# Interface mutations in a minibinder against a THUMP domain

The target was the THUMP domain of ribosomal RNA large subunit methyltransferase K/L from Francisella tularensis subsp. tularensis.

Target sequence: DAYKVCIYSYLASQVMLKVATDKVINQQDLYEFISSINWMDYFAVDKTFKIIISGKHYDFNNTMFVSQKTKDAIVDQFRNVTNQRPNIDTENPDNVIKLHLHKQFVNVFLCL

Starting binder sequence: MSVEAAVMMLHEILDQMEEAHKNGDRKLYDFLRRRFESVVKEPGSEEVENVGKKLMDWLEEELSN

Predicted structure:
């Protein structure tokens, strides 16, 4: 069992994980940066998602604010294109979107 | 090394480079810069290389002020 788990973990780590990174100093920068990612490349509107945030940002004290703005940008993009919105599911999301905050940077980790 | 692990390590090394510069420790700074460049290349990912460039550009601007 441990041997099989190790082999799967190794293979899974080679699946396409991308990162988008930008310098963000205010809520407008944050919204625009998240909006610049084409979210429909990563999940369908009928799927659920959850945002997980780690680290600390120089200009944002409140990760709840970052989470809310990130959600807004993603939902707005889906609505503008599909006239529908994906729903948040904190317990069993189809997609987990990870943000890492450091200095003035926001890193978004994307799984294909 | 995974893309996520590489990015996290680049941010940590960036902090160390900034501190080494403030302390005037040129030897440590040079060592950390070479380690930074090595980590940038390890995953073979253009996205990680872009992150590395953005972080280094930020650091160079920060240290010039």
């Amino acid at each position: 069992d441990a041997y099989k788990v190790c082999i799967y973990s190794y293979l899974a780590s080679q699946v396409m994980l991308k990162v988008a990174t930008d310098k963000v100093i205010n809520q407008q920068d944050l919204y625009e940066f998240i909006s610049s990612i084409n979210w429909m490349d990563y999940f369908a509107v009928d799927k659920t998602f959850k945002i997980i945030i780690s680290g600390k940002h120089y200009d944002f004290n409140n990760t709840m604010f970052v989470s809310q703005k990130t959600k807004d940008a993603i939902v707005d993009q889906f609505r503008n294109v599909t006239n529908q919105r994906p729903n948040i599911d904190t317990e069993n999301p189809d997609n987990v979107i990870k943000l890492h905050l450091h200095k003035q940077f926001v890193n978004v980790f994307l799984c294909l | 090394m995974s893309v996520e692990a590489a990015v996290m390590m680049l941010h940590e090394i960036l902090d160390q480079m900034e501190e080494a510069h403030k302390n005037g420790d040129r030897k440590l700074y040079d060592f950390l810069r070479r380690r930074f460049e090595s980590v940038v290349k390890e995953p073979g990912s253009e996205e990680v290389e872009n992150v590395g460039k953005k972080l280094m550009d930020w650091l160079e601007e920060e240290l010039s002020n």

All structures and effects on binding were computed rather than measured, and may be mistaken.

## Helix 3 beside target Lys18

The starting binder served as the first template, the running best design against which each mutant was compared. The mutation E47Y replaced a helix 3 glutamate that lay against target Lys18 and formed a salt bridge with it. Predicted affinity fell sharply. The mutant could not be placed reliably on the target, so no contacts explained the result, although a bulky aromatic ring may have been hard to accommodate here.

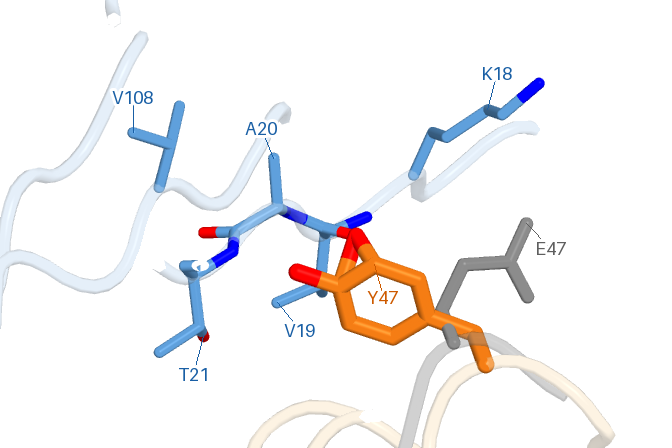
E47Y beside target Lys18, Val19 and Thr21, with the old side chain in gray, the new one in orange and target residues in blue. Throughout, dashed lines are the polar contacts of just the one model drawn; the text goes by what most predictions agree on, which may be fewer bonds.

E47Q exchanged the same salt-bridging glutamate for a neutral amide of similar size. Predicted binding was essentially unchanged, and the template kept Glu47. Gln47 only grazed target Lys18 and Val19, which suggested that the salt bridge contributed little and that tyrosine had been penalized for its size or shape.

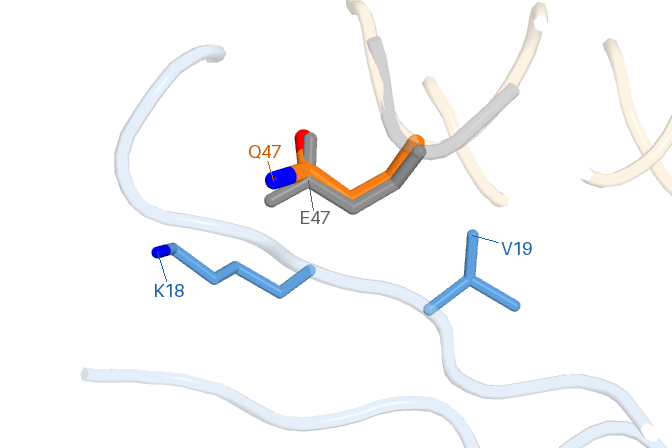
E47Q next to target Lys18 and Val19.

## Helices 1 and 3 along the target strands and Lys103 loop

In helix 1, binder Asp15 formed a hydrogen bond with target His102 and a salt bridge with target Lys103. Its mutation to proline, D15P, was predicted to destabilize the complex severely. No dependable binding geometry emerged. Proline could supply neither side-chain interaction and, lacking a backbone amide hydrogen, probably disturbed the helix as well.

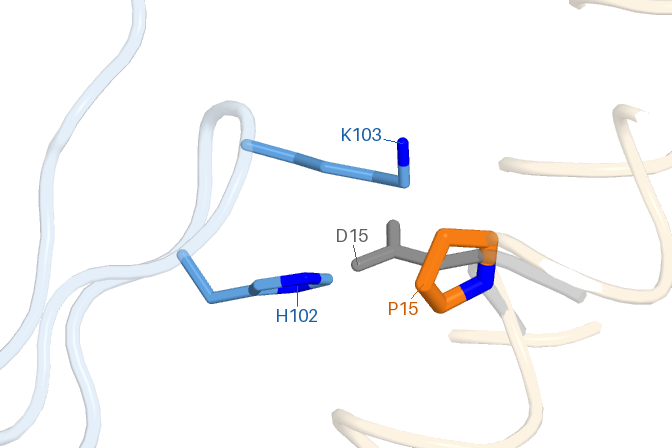
D15P overlaid on the template's pose, with target His102 and Lys103.

L55V shortened the helix 3 leucine that rested on the ring of target Phe105. This mutant ranked far worse than the template, and its position on the target was uncertain. Valine, although still hydrophobic, may have been too short to cover the aromatic surface.

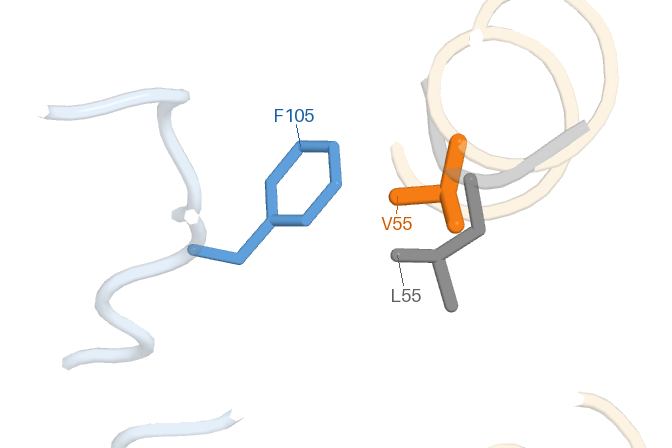
L55V superimposed on the template's pose, opposite target Phe105.

Binder Val7, in helix 1, contacted the target strand residues Val19 and Phe109, and V7S put a small polar residue in its place. Predicted binding was much weaker, with no well-defined complex. Serine presumably could not replace the valine methyl groups against these nonpolar side chains, where burying a hydroxyl would also be costly.

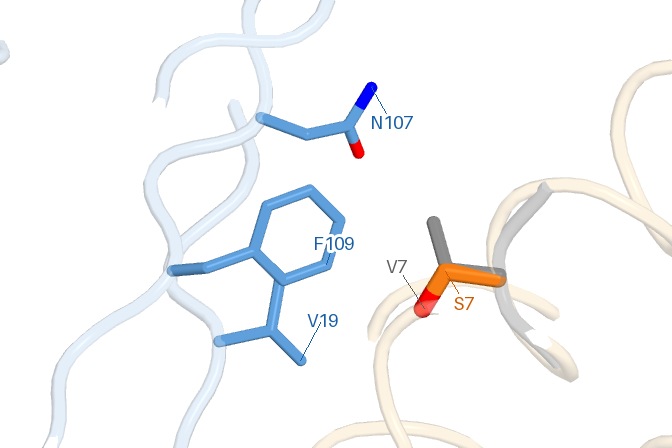
V7S laid onto the template's pose, with target Val19, Asn107 and Phe109.

D15E kept the charge of the binder aspartate that engaged target His102 and Lys103 but lengthened the side chain by one methylene. Predicted affinity decreased. The modelled arrangement was too uncertain to assign contacts, but a longer, more flexible acid may have been costlier to hold in place.

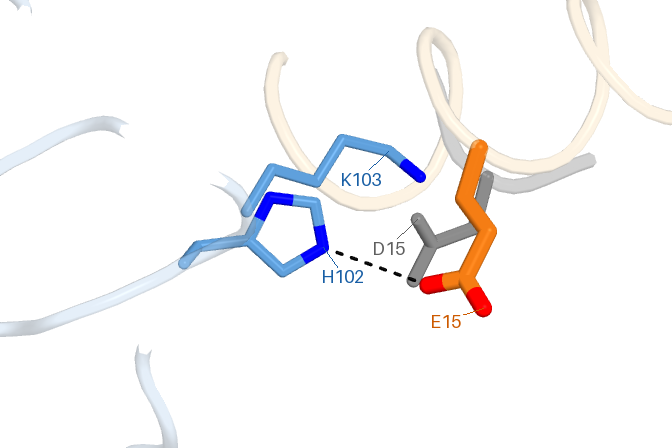
D15E near target His102 and Lys103.

M8A trimmed the helix 1 methionine that lay on target His100 to a methyl side chain. The mutation was predicted to destabilize the complex greatly, and no reliable placement was found. The likeliest cause was lost packing, since alanine has little reach toward the histidine ring.

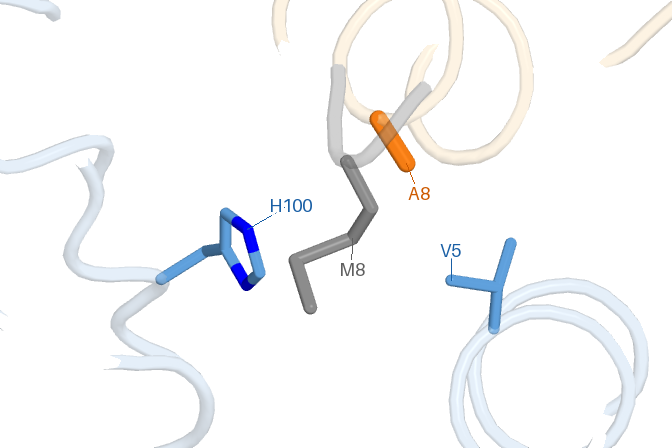
M8A with target Val5 and His100.

Farther along helix 1, L14P replaced a leucine that touched Lys103 in the target loop. Predicted affinity fell steeply, and the starting design remained the template. The bound orientation was unresolved. A proline within the helix could have distorted the backbone, an effect that could not be separated from loss of the leucine contact.

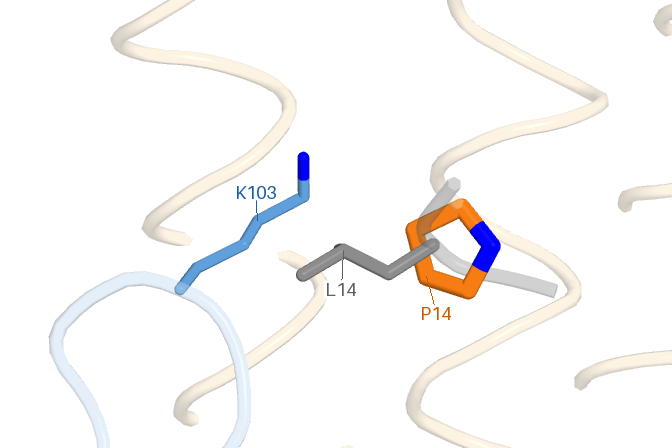
L14P beside target Lys103.

## Helix 3 over target Thr21 and Phe105

Binder Val51 sat against target Val19 and Thr21, and V51T exchanged one of its methyl groups for a hydroxyl. The mutant ranked better and became the template. Thr51 formed a hydrogen bond with target Lys18 and packed against both that residue and Thr21, suggesting that this partly polar site suited a small side chain capable of hydrogen bonding. Helix 1 contacts also changed. Binder Val3 and Glu4 reached target Met16, and Val3 met target Phe109, while binder Val3 and Val7 left target Val19 and binder His11 lost its hydrogen bond to target His102.

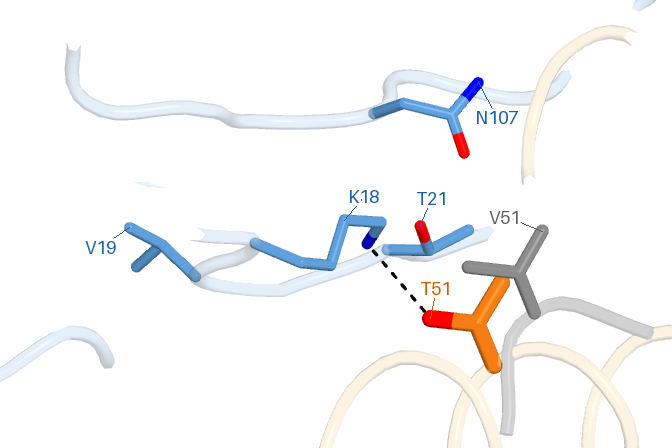
V51T among target Lys18, Val19, Thr21 and Asn107.

On the V51T template, L55I replaced the leucine touching target Phe105 with its β-branched isomer. Predicted affinity rose substantially, and V51T/L55I was carried forward as the template. Ile55 still contacted target Phe105, but the binder shifted. Its Val3 and Val7 regained target Val19 and its His11 packed against target Asn107, whereas the contacts with target Met16 and the packing of binder Glu4 on target Lys98 were lost. Isoleucine, branched like valine but one carbon larger, may have fitted the ring in a way that seated both helices better.

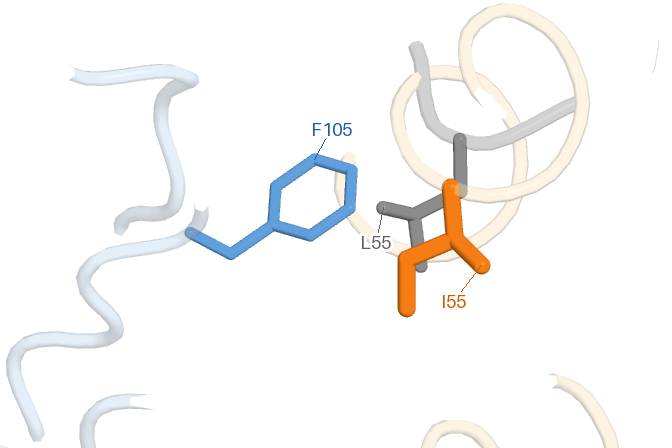
L55I against target Phe105.

## Helix 1 near target His102 and Val19

D15F put an aromatic ring in place of the binder carboxylate that still paired with target His102 and Lys103. Relative to the new template, predicted binding was far weaker. No trustworthy complex was obtained, but phenylalanine could form neither the hydrogen bond nor the salt bridge, and its bulk may have crowded the loop.

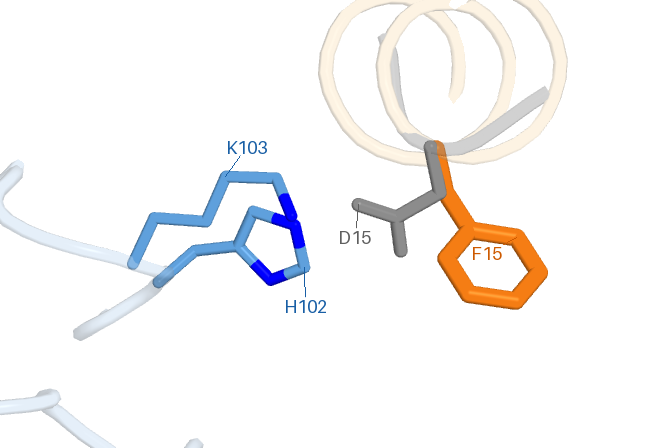
D15F overlaid on the template's pose, beside target His102 and Lys103.

Near the binder's N terminus, Val3 occupied a hydrophobic patch formed by target Leu17, Val19 and Phe109. With V3E, predicted affinity decreased. Glu3 lay against target Lys18 instead and hydrogen-bonded to its backbone. Binder Val7 traded target Val19 and Asn107 for Lys18, and binder Lys54 lost a salt bridge to target Asp22. The new contacts, including that of binder Glu4 with target Met16, apparently did not compensate for leaving the nonpolar patch.

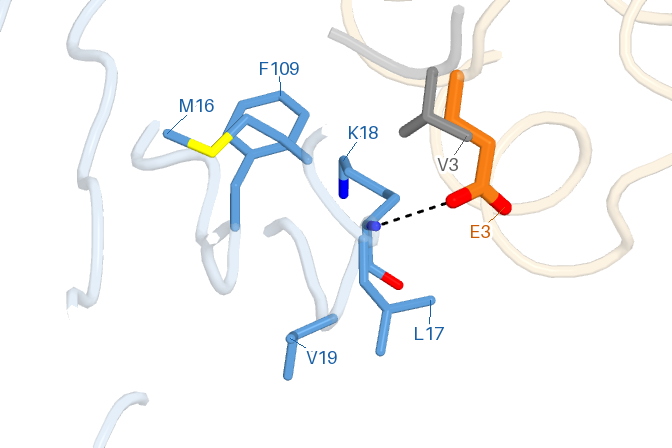
V3E with target Met16, Leu17, Lys18, Val19 and Phe109.

## Helix 3 from target Thr21 to Gln104

In the template's shifted pose, binder Thr51 both touched and hydrogen-bonded to target Thr21. T51I, which substituted a larger, wholly nonpolar side chain, ranked worse. Ile51 packed against target Val19 and Thr21 without a hydrogen bond. Binder Trp58 gained target Tyr58, but binder Val3 lost target Leu17 and Phe109, and binder Val7 lost target Val19. As threonine outranked both valine and isoleucine, its hydroxyl was the probable advantage.

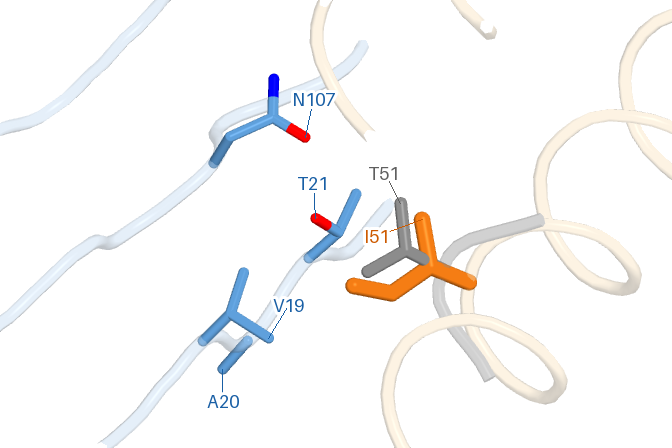
T51I near target Val19, Ala20, Thr21 and Asn107.

Binder Trp58 lay against target Lys23, Lys103 and Phe105 and formed a hydrogen bond with target Gln104. W58Y, a change to a smaller aromatic residue, was predicted to destabilize the complex. Tyr58 retained the contacts with target Lys103 and Phe105 but lost those with Lys23 and Gln104. A single ring seemed able to fill only part of the role of the indole.

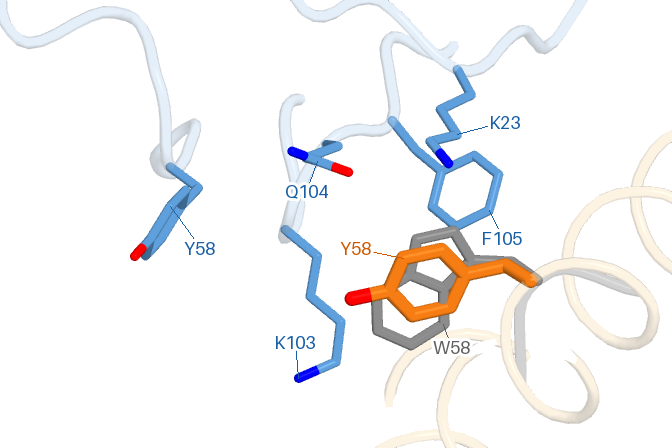
W58Y among target Lys23, Tyr58, Lys103, Gln104 and Phe105.

W58N replaced the same tryptophan, which spanned target Lys23 and the stretch from Lys103 to Phe105, with a short amide. The fall in predicted affinity was large, and the mutant had no credible placement. Its heavier penalty, compared with tyrosine, suggested that hydrogen-bonding ability was no substitute for broad aromatic packing.

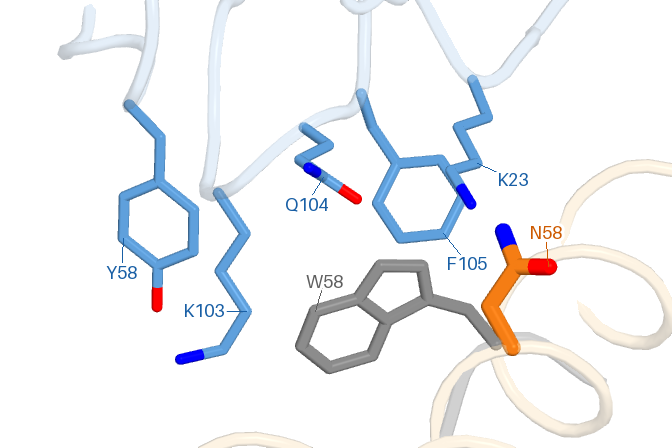
W58N superimposed on the template's pose, with target Lys23, Lys103, Gln104 and Phe105.

I55Y introduced a phenolic ring where binder Ile55 met target Phe105. The mutant ranked far worse. Tyr55 kept that contact, reached target Thr21 and formed a hydrogen bond with target Asn107. However, binder His11 gave up its packing on target Phe105 and Asn107 while gaining His100, and binder Val7 also lost target Asn107. The large ring probably made its own contacts at the expense of helix 1.

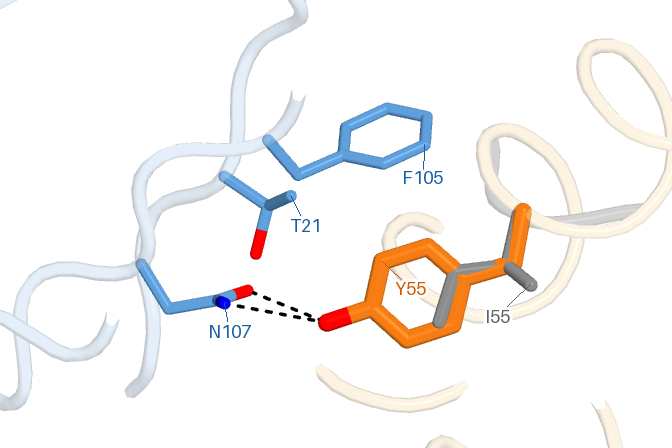
I55Y with target Thr21, Phe105 and Asn107.

## The surface around target His102 and Phe105

D15E was also examined on the V51T/L55I template, again lengthening the aspartate that interacted with target His102 and Lys103. Predicted binding was weaker. This time Glu15 was modelled with both polar interactions intact and added packing on target His102, to which binder His11 also gained a hydrogen bond. On helix 3, however, Lys54 lost its salt bridge to target Asp22 and Trp58 lost contact with target Lys23. Accommodating the longer acid may have cost both side-chain freedom and fit elsewhere.

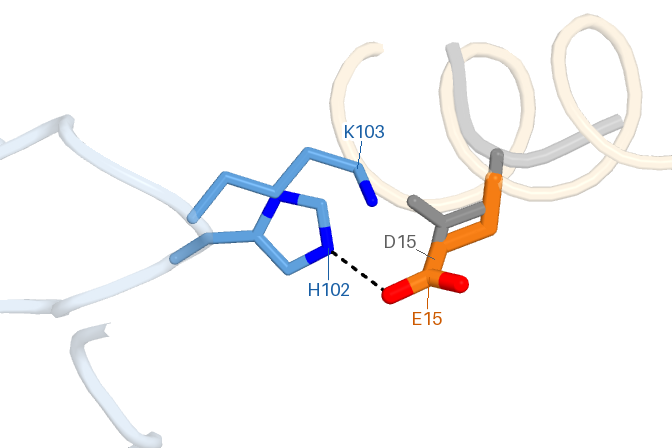
D15E in the V51T/L55I binder, with target His102 and Lys103.

Binder His11 nestled among target His102, Phe105 and Asn107 and hydrogen-bonded to the asparagine. The mutation H11P was predicted to destabilize the complex strongly. No clear binding mode remained, plausibly because proline both removed a central side chain and disrupted helix 1.

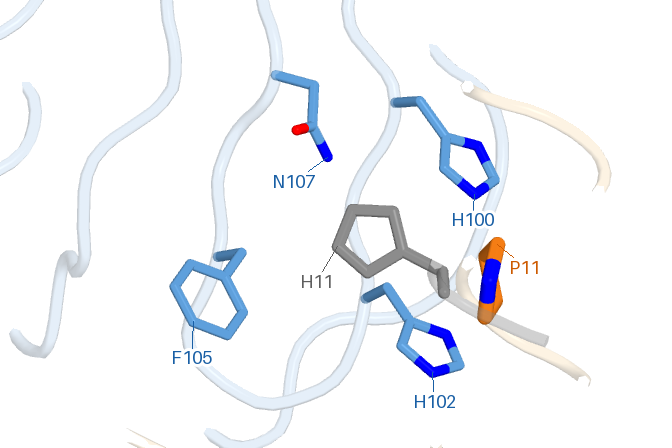
H11P laid onto the template's pose, with target His100, His102, Phe105 and Asn107.

I55M exchanged the binder isoleucine on target Phe105 for an unbranched hydrophobic residue. Predicted affinity fell, and the template was retained. Met55 still touched the ring, but binder Val7 lost target Asn107 and binder Leu14 lost target Lys103. Flexible methionine may have positioned the helices less precisely than isoleucine.

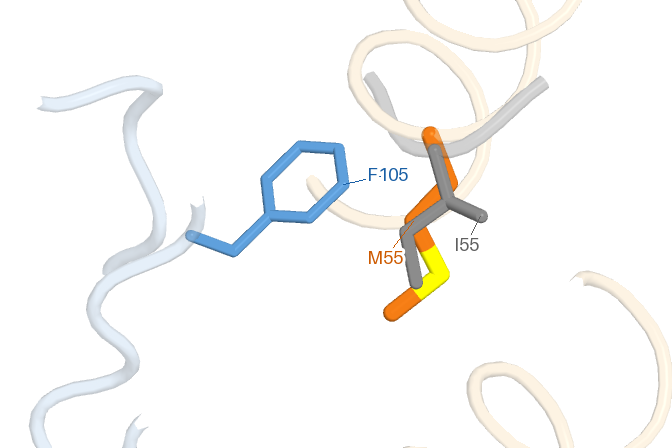
I55M opposite target Phe105.

## The interface as a whole

The best design carried V51T/L55I. It ranked far better than the starting binder, and its interface was predicted with confidence.

Final binder sequence: MSVEAAVMMLHEILDQMEEAHKNGDRKLYDFLRRRFESVVKEPGSEEVENTGKKIMDWLEEELSN

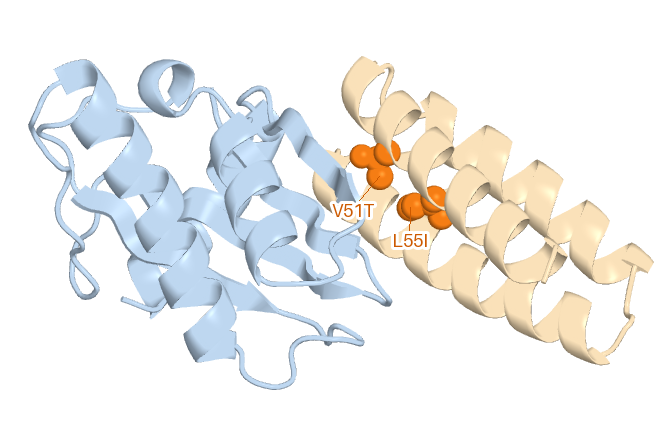
The whole final complex, with the target in pale blue, the binder in pale orange and the side chains changed by V51T/L55I as orange spheres.

On binder helix 1, the predictions favored nonpolar Val3 and Val7 over target Val19 and Phe109, and the long side chain of Met8 on target His100. Toward the loop, they favored binder Asp15, a short acid paired with target His102 and Lys103, even over glutamate. Binder His11, against target His102, Phe105 and Asn107, and binder Leu14, against target Lys103, were also retained, although each was compared only with proline. The salt bridges from binder Glu4 to target Lys98 and from binder Glu18 to target Lys103 were not tested.

On binder helix 3, the predictions favored a small hydroxyl-bearing residue at position 51 beside target Thr21, isoleucine at 55 on target Phe105, and tryptophan at 58 across target Lys23, Lys103, Gln104 and Phe105. The charge at binder position 47 appeared dispensable.

The changes to avoid in the binder, by these predictions, were proline within helix 1, polar residues at 3 and 7, aromatic rings at 15, 47 and 55, and smaller side chains at 8, 55 and 58. Overall, predicted binding was strongest with side chains that suited their own site while letting the other helix keep its contacts.